# Shaping a minibinder for a Chlorobiales monooxygenase

How does a small protein grip a surface where charged and greasy groups sit side by side? Burying nonpolar surface is favourable, but stripping water from a charge is costly. The target, an antibiotic biosynthesis monooxygenase from Chlorobiales, poses this problem with a patch of helices and loops that mixes arginines and lysines with aromatic rings.

Target sequence: MIIRLVKMSFQPQESTRFLSLYKQVHPKILSFPGCVSVELLHEVHDEHAYTTYSLWQNNDALEAYRQSDFFKATWTEVRKMLRSKTLAISYRKVEI

Starting binder, 90 residues: SHGILKRGLSPEERREALRMFRRYYRESLRELRRRAREARREGLSEEEIRDRFVEFMDEADEAMGPYVDPDFMMDLDWEFFVEFMRIARQ

All structures and outcomes here are computed predictions, not experimental measurements. Each variant is made from the running best and compared with it, and its edits are discarded unless it takes over. Residues belong to the binder unless marked as the target's.

## F53L, D58I and W78E

In helix 2, F53 grazes target R79 and D58 forms a salt bridge with it. In helix 3, W78 lies along target R83, S84 and K85. What do these edits do to complex formation?

It is predicted to be strongly disfavoured. No reliable binding arrangement emerges. Losing both a charge pair and a broad aromatic contact is a plausible cause, though their shares cannot be separated.

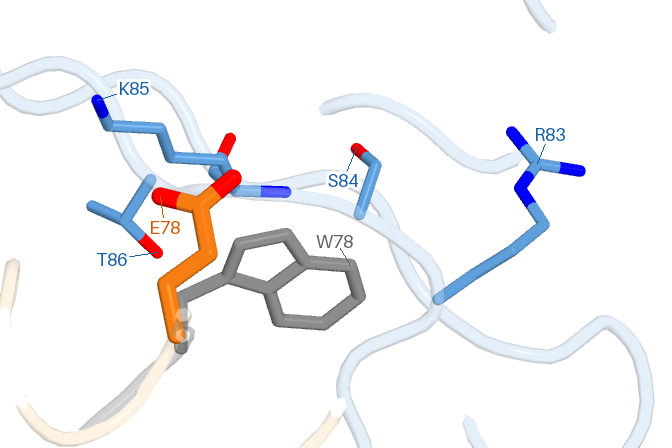
W78E is overlaid on the earlier pose, with the old side chain gray, the new one orange and target R83, S84, K85 and T86 blue. Dashes in these pictures mark polar contacts in a single prediction; a bond that most other predictions lack is treated as absent in the text.

## K6E

Loop residue K6 only brushes target Q67. Would reversing its charge help or hurt the interaction?

Hurt, by prediction. E6 finds no lasting partner, and the contacts do not explain the loss.

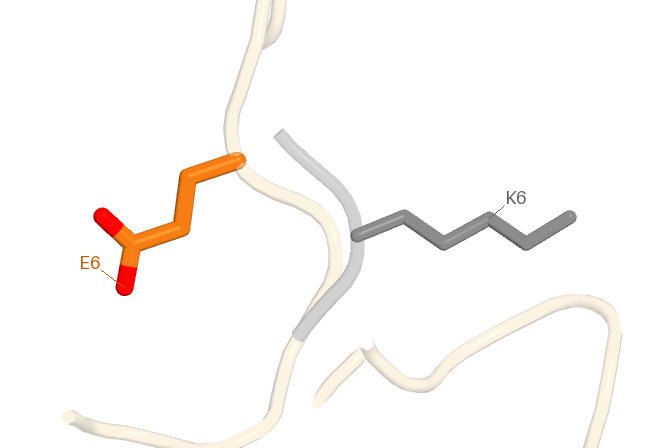
K6E is shown with the old binder laid onto the new pose and no target residue close enough to draw.

## D61E

D61 in helix 2 pairs with target R79. Does a longer acid make a better or a worse binder?

A worse one is predicted. E61 keeps the salt bridge and reaches target K72, while M74 gains target F71 and W78 gains target L82. These gains leave the result unexplained, although a more flexible side chain may cost more to immobilise.

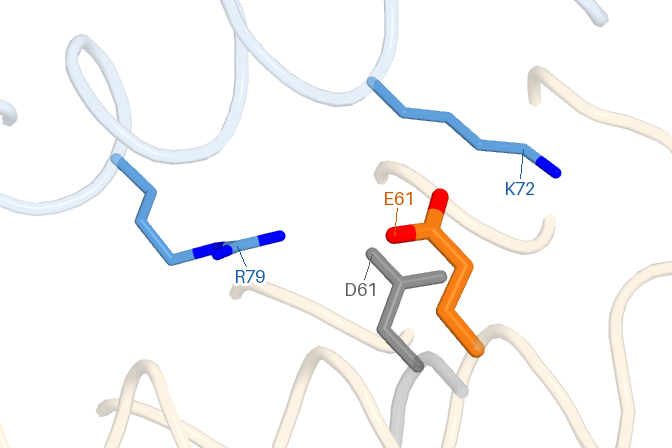
D61E appears beside target K72 and R79.

## K6P, R7Q and M74R

In the loop, K6 skims target Q67 and R7 sits near the like charge of target R66. M74 in helix 3 rests on target W75 and T86. How does complex formation respond?

It is predicted to be heavily disfavoured, and the binder cannot be placed with confidence. Arginine may be hard to bury where methionine sat, but the loop edits could also contribute.

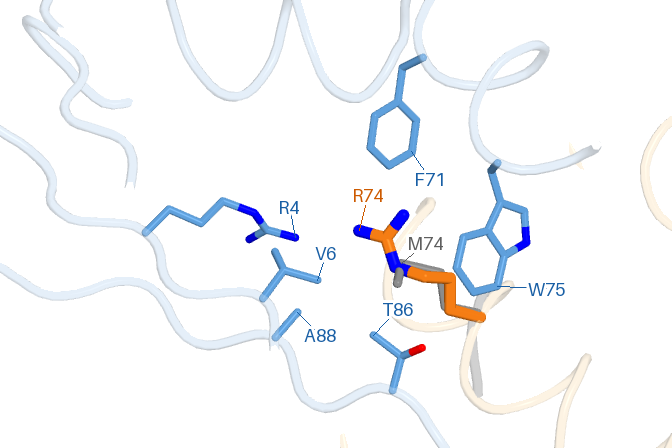
M74R is drawn among target R4, V6, F71, W75, T86 and A88.

## V54N, A63S and D77Y

In helix 2, V54 touches target K80 and A63 has no regular partner. D77 in helix 3 hydrogen-bonds to target W75 and pairs with target R79. Would these edits help or hurt?

They are predicted to help, and all three enter the running best. Y77 lies against target R79 and hydrogen-bonds to its backbone, N54 still touches target K80, and S63 stays unengaged. D58 gains a salt bridge to target K80, while M57 loosens from target R79 and M74 leaves target T86. Tyrosine may suit an arginine that already has acidic partners, but no edit is tested alone.

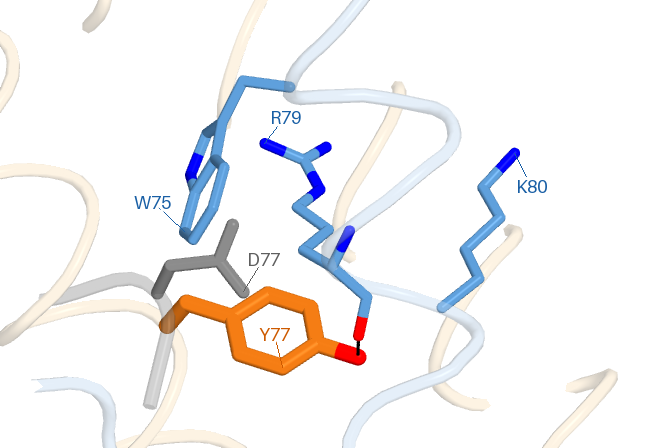
D77Y is shown with target W75, R79 and K80.

## M57K, D58W and Y77W

M57 in helix 2 grazes target R79, D58 bridges target R79 and K80, and Y77 holds target R79. Is the edited binder better or worse?

Far worse, as modelled. It adopts a different pose: K57 hydrogen-bonds to the backbone of target L30, F32 and C35, W58 meets target V36 and Q57, and W77 touches target S31. Removing an acid and adding a base near target R79 probably undermines the original fit.

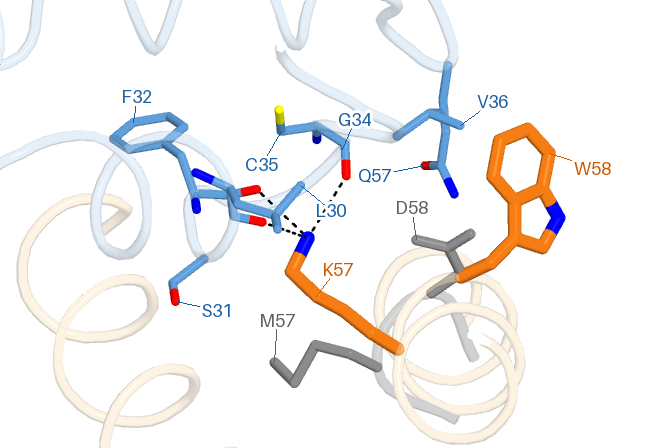
M57K and D58W appear near target L30, S31, F32, C35, V36 and Q57, with the old binder laid onto the new pose.

## M57I, P70D and W78E

M57 lightly touches target R79. P70 in helix 3 sits against target R66, Q67 and F71, and W78 covers the target loop from L82 to K85. What happens to complex formation?

It is predicted to be greatly disfavoured, with no dependable pose. Two nonpolar contacts become carboxylates, which likely sacrifices packing despite the positive charges nearby.

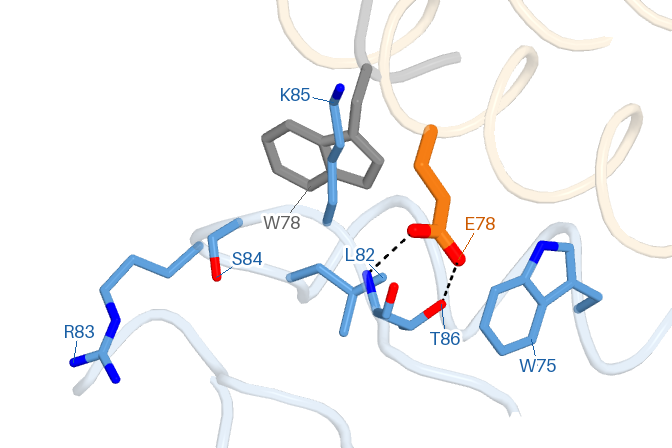
W78E is drawn with target W75 and L82 through T86.

## D61N, P70V and M74Q

D61 pairs with target R79, P70 contacts target R66, Q67 and F71, and M74 leans on target W75. Do these edits help or hurt?

The prediction is that they hurt. N61 only skims target T76 and R79, V70 retains just target F71, and Q74 adds a hydrogen bond to target W75. Salt bridges also vanish from D58 to target R79, D69 to target R66 and D71 to target R4. Weakened charge pairing seems the likeliest cause.

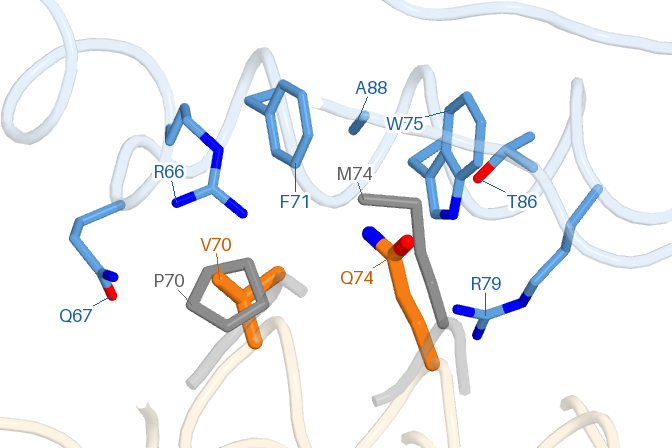
P70V and M74Q appear with target residues including R66, Q67, F71 and W75.

## N54Q, D71Y and M74T

N54 touches target K80, D71 in helix 3 pairs with target R4 and R66, and M74 contacts target W75. Does a better or a worse binder result?

A much worse one is expected, and its placement is uncertain. Tyrosine cannot replace the acid's salt bridges, and threonine may be too short to reach the target's ring.

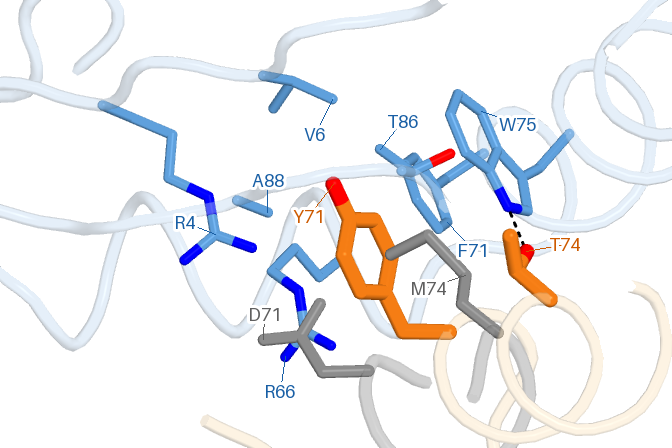
D71Y and M74T are shown with target residues including R4, R66, F71 and W75.

## N54Y, M57Q and W78E

N54 meets target K80, M57 brushes target R79, and W78 spans target L82 to K85. How is complex formation affected?

It is predicted to be sharply disfavoured, with no convincing arrangement. All three variants containing W78E behave this way, which points to the tryptophan without isolating it.

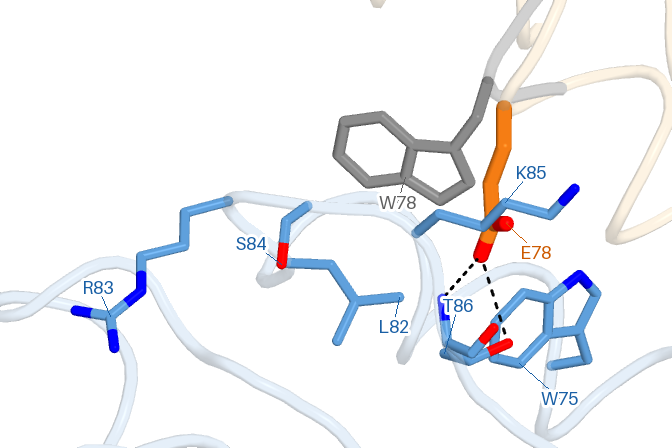
W78E appears alongside target W75 and L82 through T86.

## N54K

N54 rests against target K80. Would lysine help or hurt the interaction?

It is predicted to hurt badly. K54 still touches target K80, D61 gains a hydrogen bond to target T76, and M74 reaches target R79. However, target R79 loses its salt bridge with D58 and its packing with D61, and R50 no longer rests on target Q11. A new positive charge beside the target's basic pair plausibly disturbs this network.

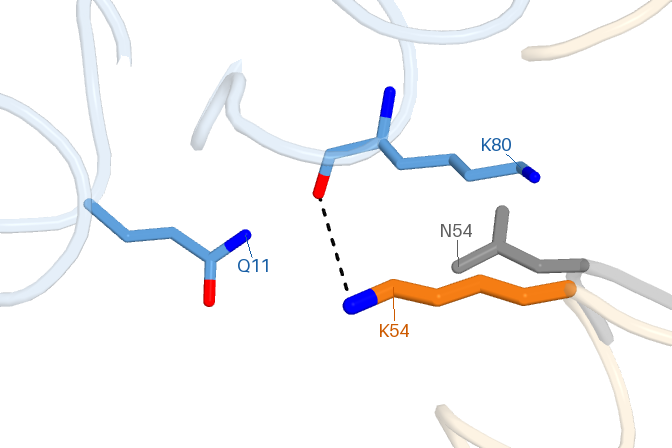
N54K is drawn with target Q11 and K80.

## G3Y, L5R and M57F

Loop residues G3 and L5 have no persistent target contact, and M57 scarcely reaches target R79. Do these edits give a better or a worse binder?

A better one, by prediction, and it becomes the running best. R5 lies against target Q67 and hydrogen-bonds to its side chain and backbone, F57 settles on target R79, and Y3 stays unengaged. D61 loses packing with target R79, as does P70 with target R66. Either the new hydrogen bonds or the ring against arginine could explain the gain.

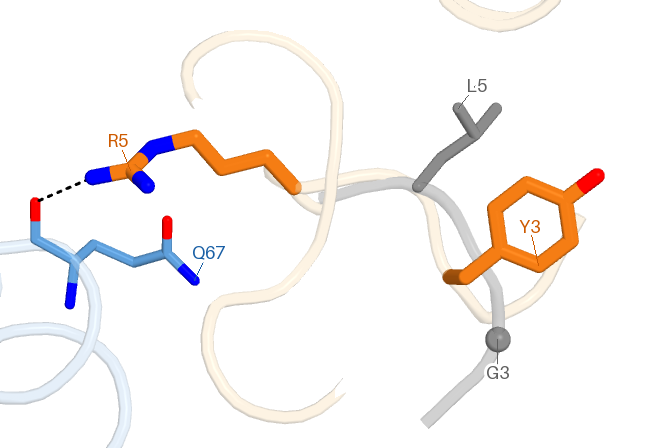
L5R and G3Y are shown with target Q67, with the old binder laid onto the new pose.

## P70I

P70 now contacts target F71. What does isoleucine do to complex formation?

It is predicted to be favoured, and P70I joins the running best. I70 touches target F71 and K72, M74 gains target F71, and Y77 gains target W75. Fuller hydrophobic packing apparently outweighs the loss of R5's contacts with target Q67.

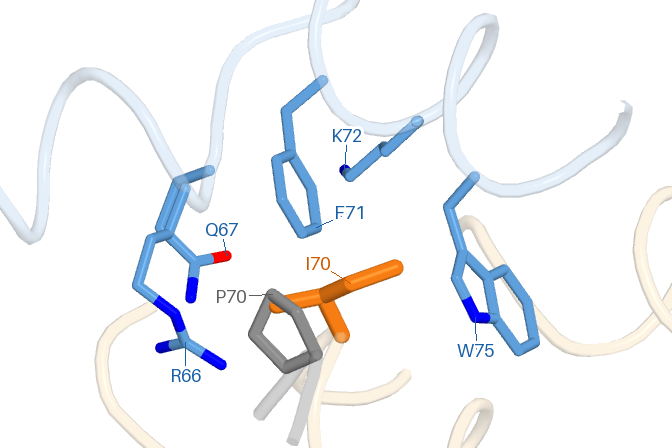
P70I appears among target R66, Q67, F71, K72 and W75.

## D58F, D61I and I70L

D58 pairs with target R79 and K80, D61 pairs with target R79, and I70 sits on target F71 and K72. Would these edits help or hurt?

Hurt severely, according to the prediction, which finds no trustworthy pose. Depriving target R79 of both acids probably matters more than the conservative change at position 70.

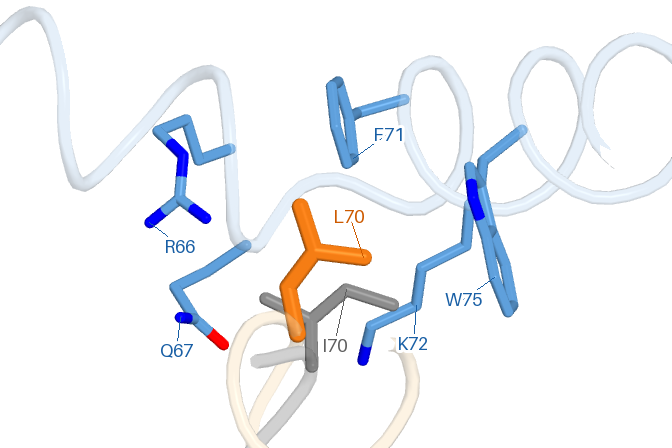
I70L is overlaid on the earlier pose beside target R66, Q67, F71, K72 and W75.

## I70K

I70 nestles against target F71 and K72. Is the binder better or worse with lysine here?

Worse, as computed. K70 keeps both contacts and adds target Q67, while D61 gains a salt bridge to target K72. The contacts alone do not account for the decline, but a positive charge near target R66 and K72 may be costly.

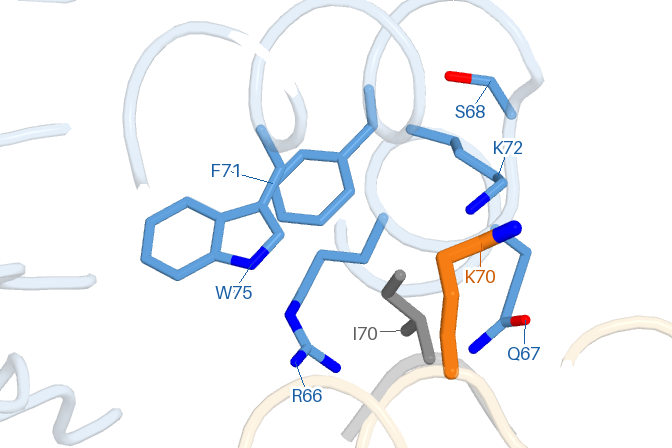
I70K is shown with target R66, Q67, S68, F71, K72 and W75.

## F57W, D71L and D75G

F57 lies on target R79. In helix 3, D71 pairs with target R66 and D75 with target K85. What follows for complex formation?

It is predicted to be strongly disfavoured, leaving the binder without a clear position. Losing both salt bridges is a likely cause, and glycine may also weaken the helix.

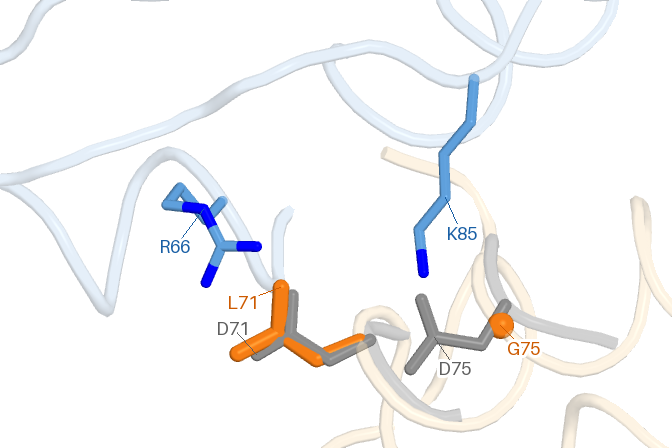
D71L and D75G are overlaid on the earlier pose with target R66 and K85.

## D69H

Loop residue D69 hydrogen-bonds to target Q67 but sits near the like charge of target E63. Would histidine help or hurt?

Neither, really: predicted binding is comparable, and the running best stands. H69 hydrogen-bonds to target E63 instead, so relief from repulsion may roughly offset what the aspartate offered.

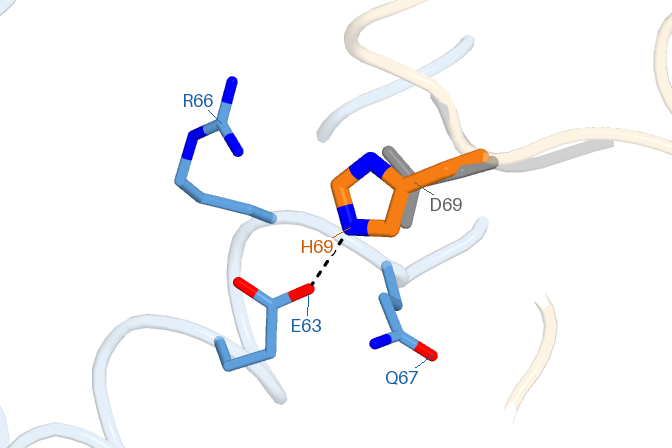
D69H appears with target E63, R66 and Q67.

## What the target wants

The overall best design carries G3Y, L5R, V54N, M57F, A63S, P70I and D77Y. It is predicted to bind far better than the starting design, with a confidently modelled interface.

Final sequence: SHYIRKRGLSPEERREALRMFRRYYRESLRELRRRAREARREGLSEEEIRDRFNEFFDEADESMGPYVDIDFMMDLYWEFFVEFMRIARQ

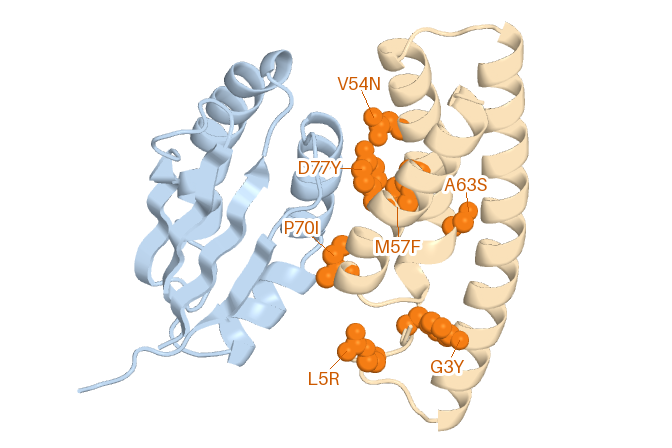
The final complex shows the target in pale blue and the binder in pale orange, with side chains that differ from the start as orange spheres.

The predictions favour acids placed directly opposite the target's bases: D58 with target R79 and K80, D61 with target R79, D71 with target R66, and D75 with target K85. At position 61, aspartate fares better than glutamate.

They also favour nonpolar packing among these charges. I70 and M74 cover target F71 and W75, and W78 lies along target L82 to K85. The rings of F57 and Y77 rest on target R79, with neutral N54 beside target K80. Of the retained edits, only P70I shows its benefit alone.

The predictions argue against lysine at position 54 or 70. Less directly, through combined edits, they argue against removing the paired acids or putting charges at positions 74 and 78. Extra negative charge or extra contacts alone bring no assured gain, as K6E and D61E show: this site appears to want each acid beside a base and each hydrophobic side chain against a surface it can cover.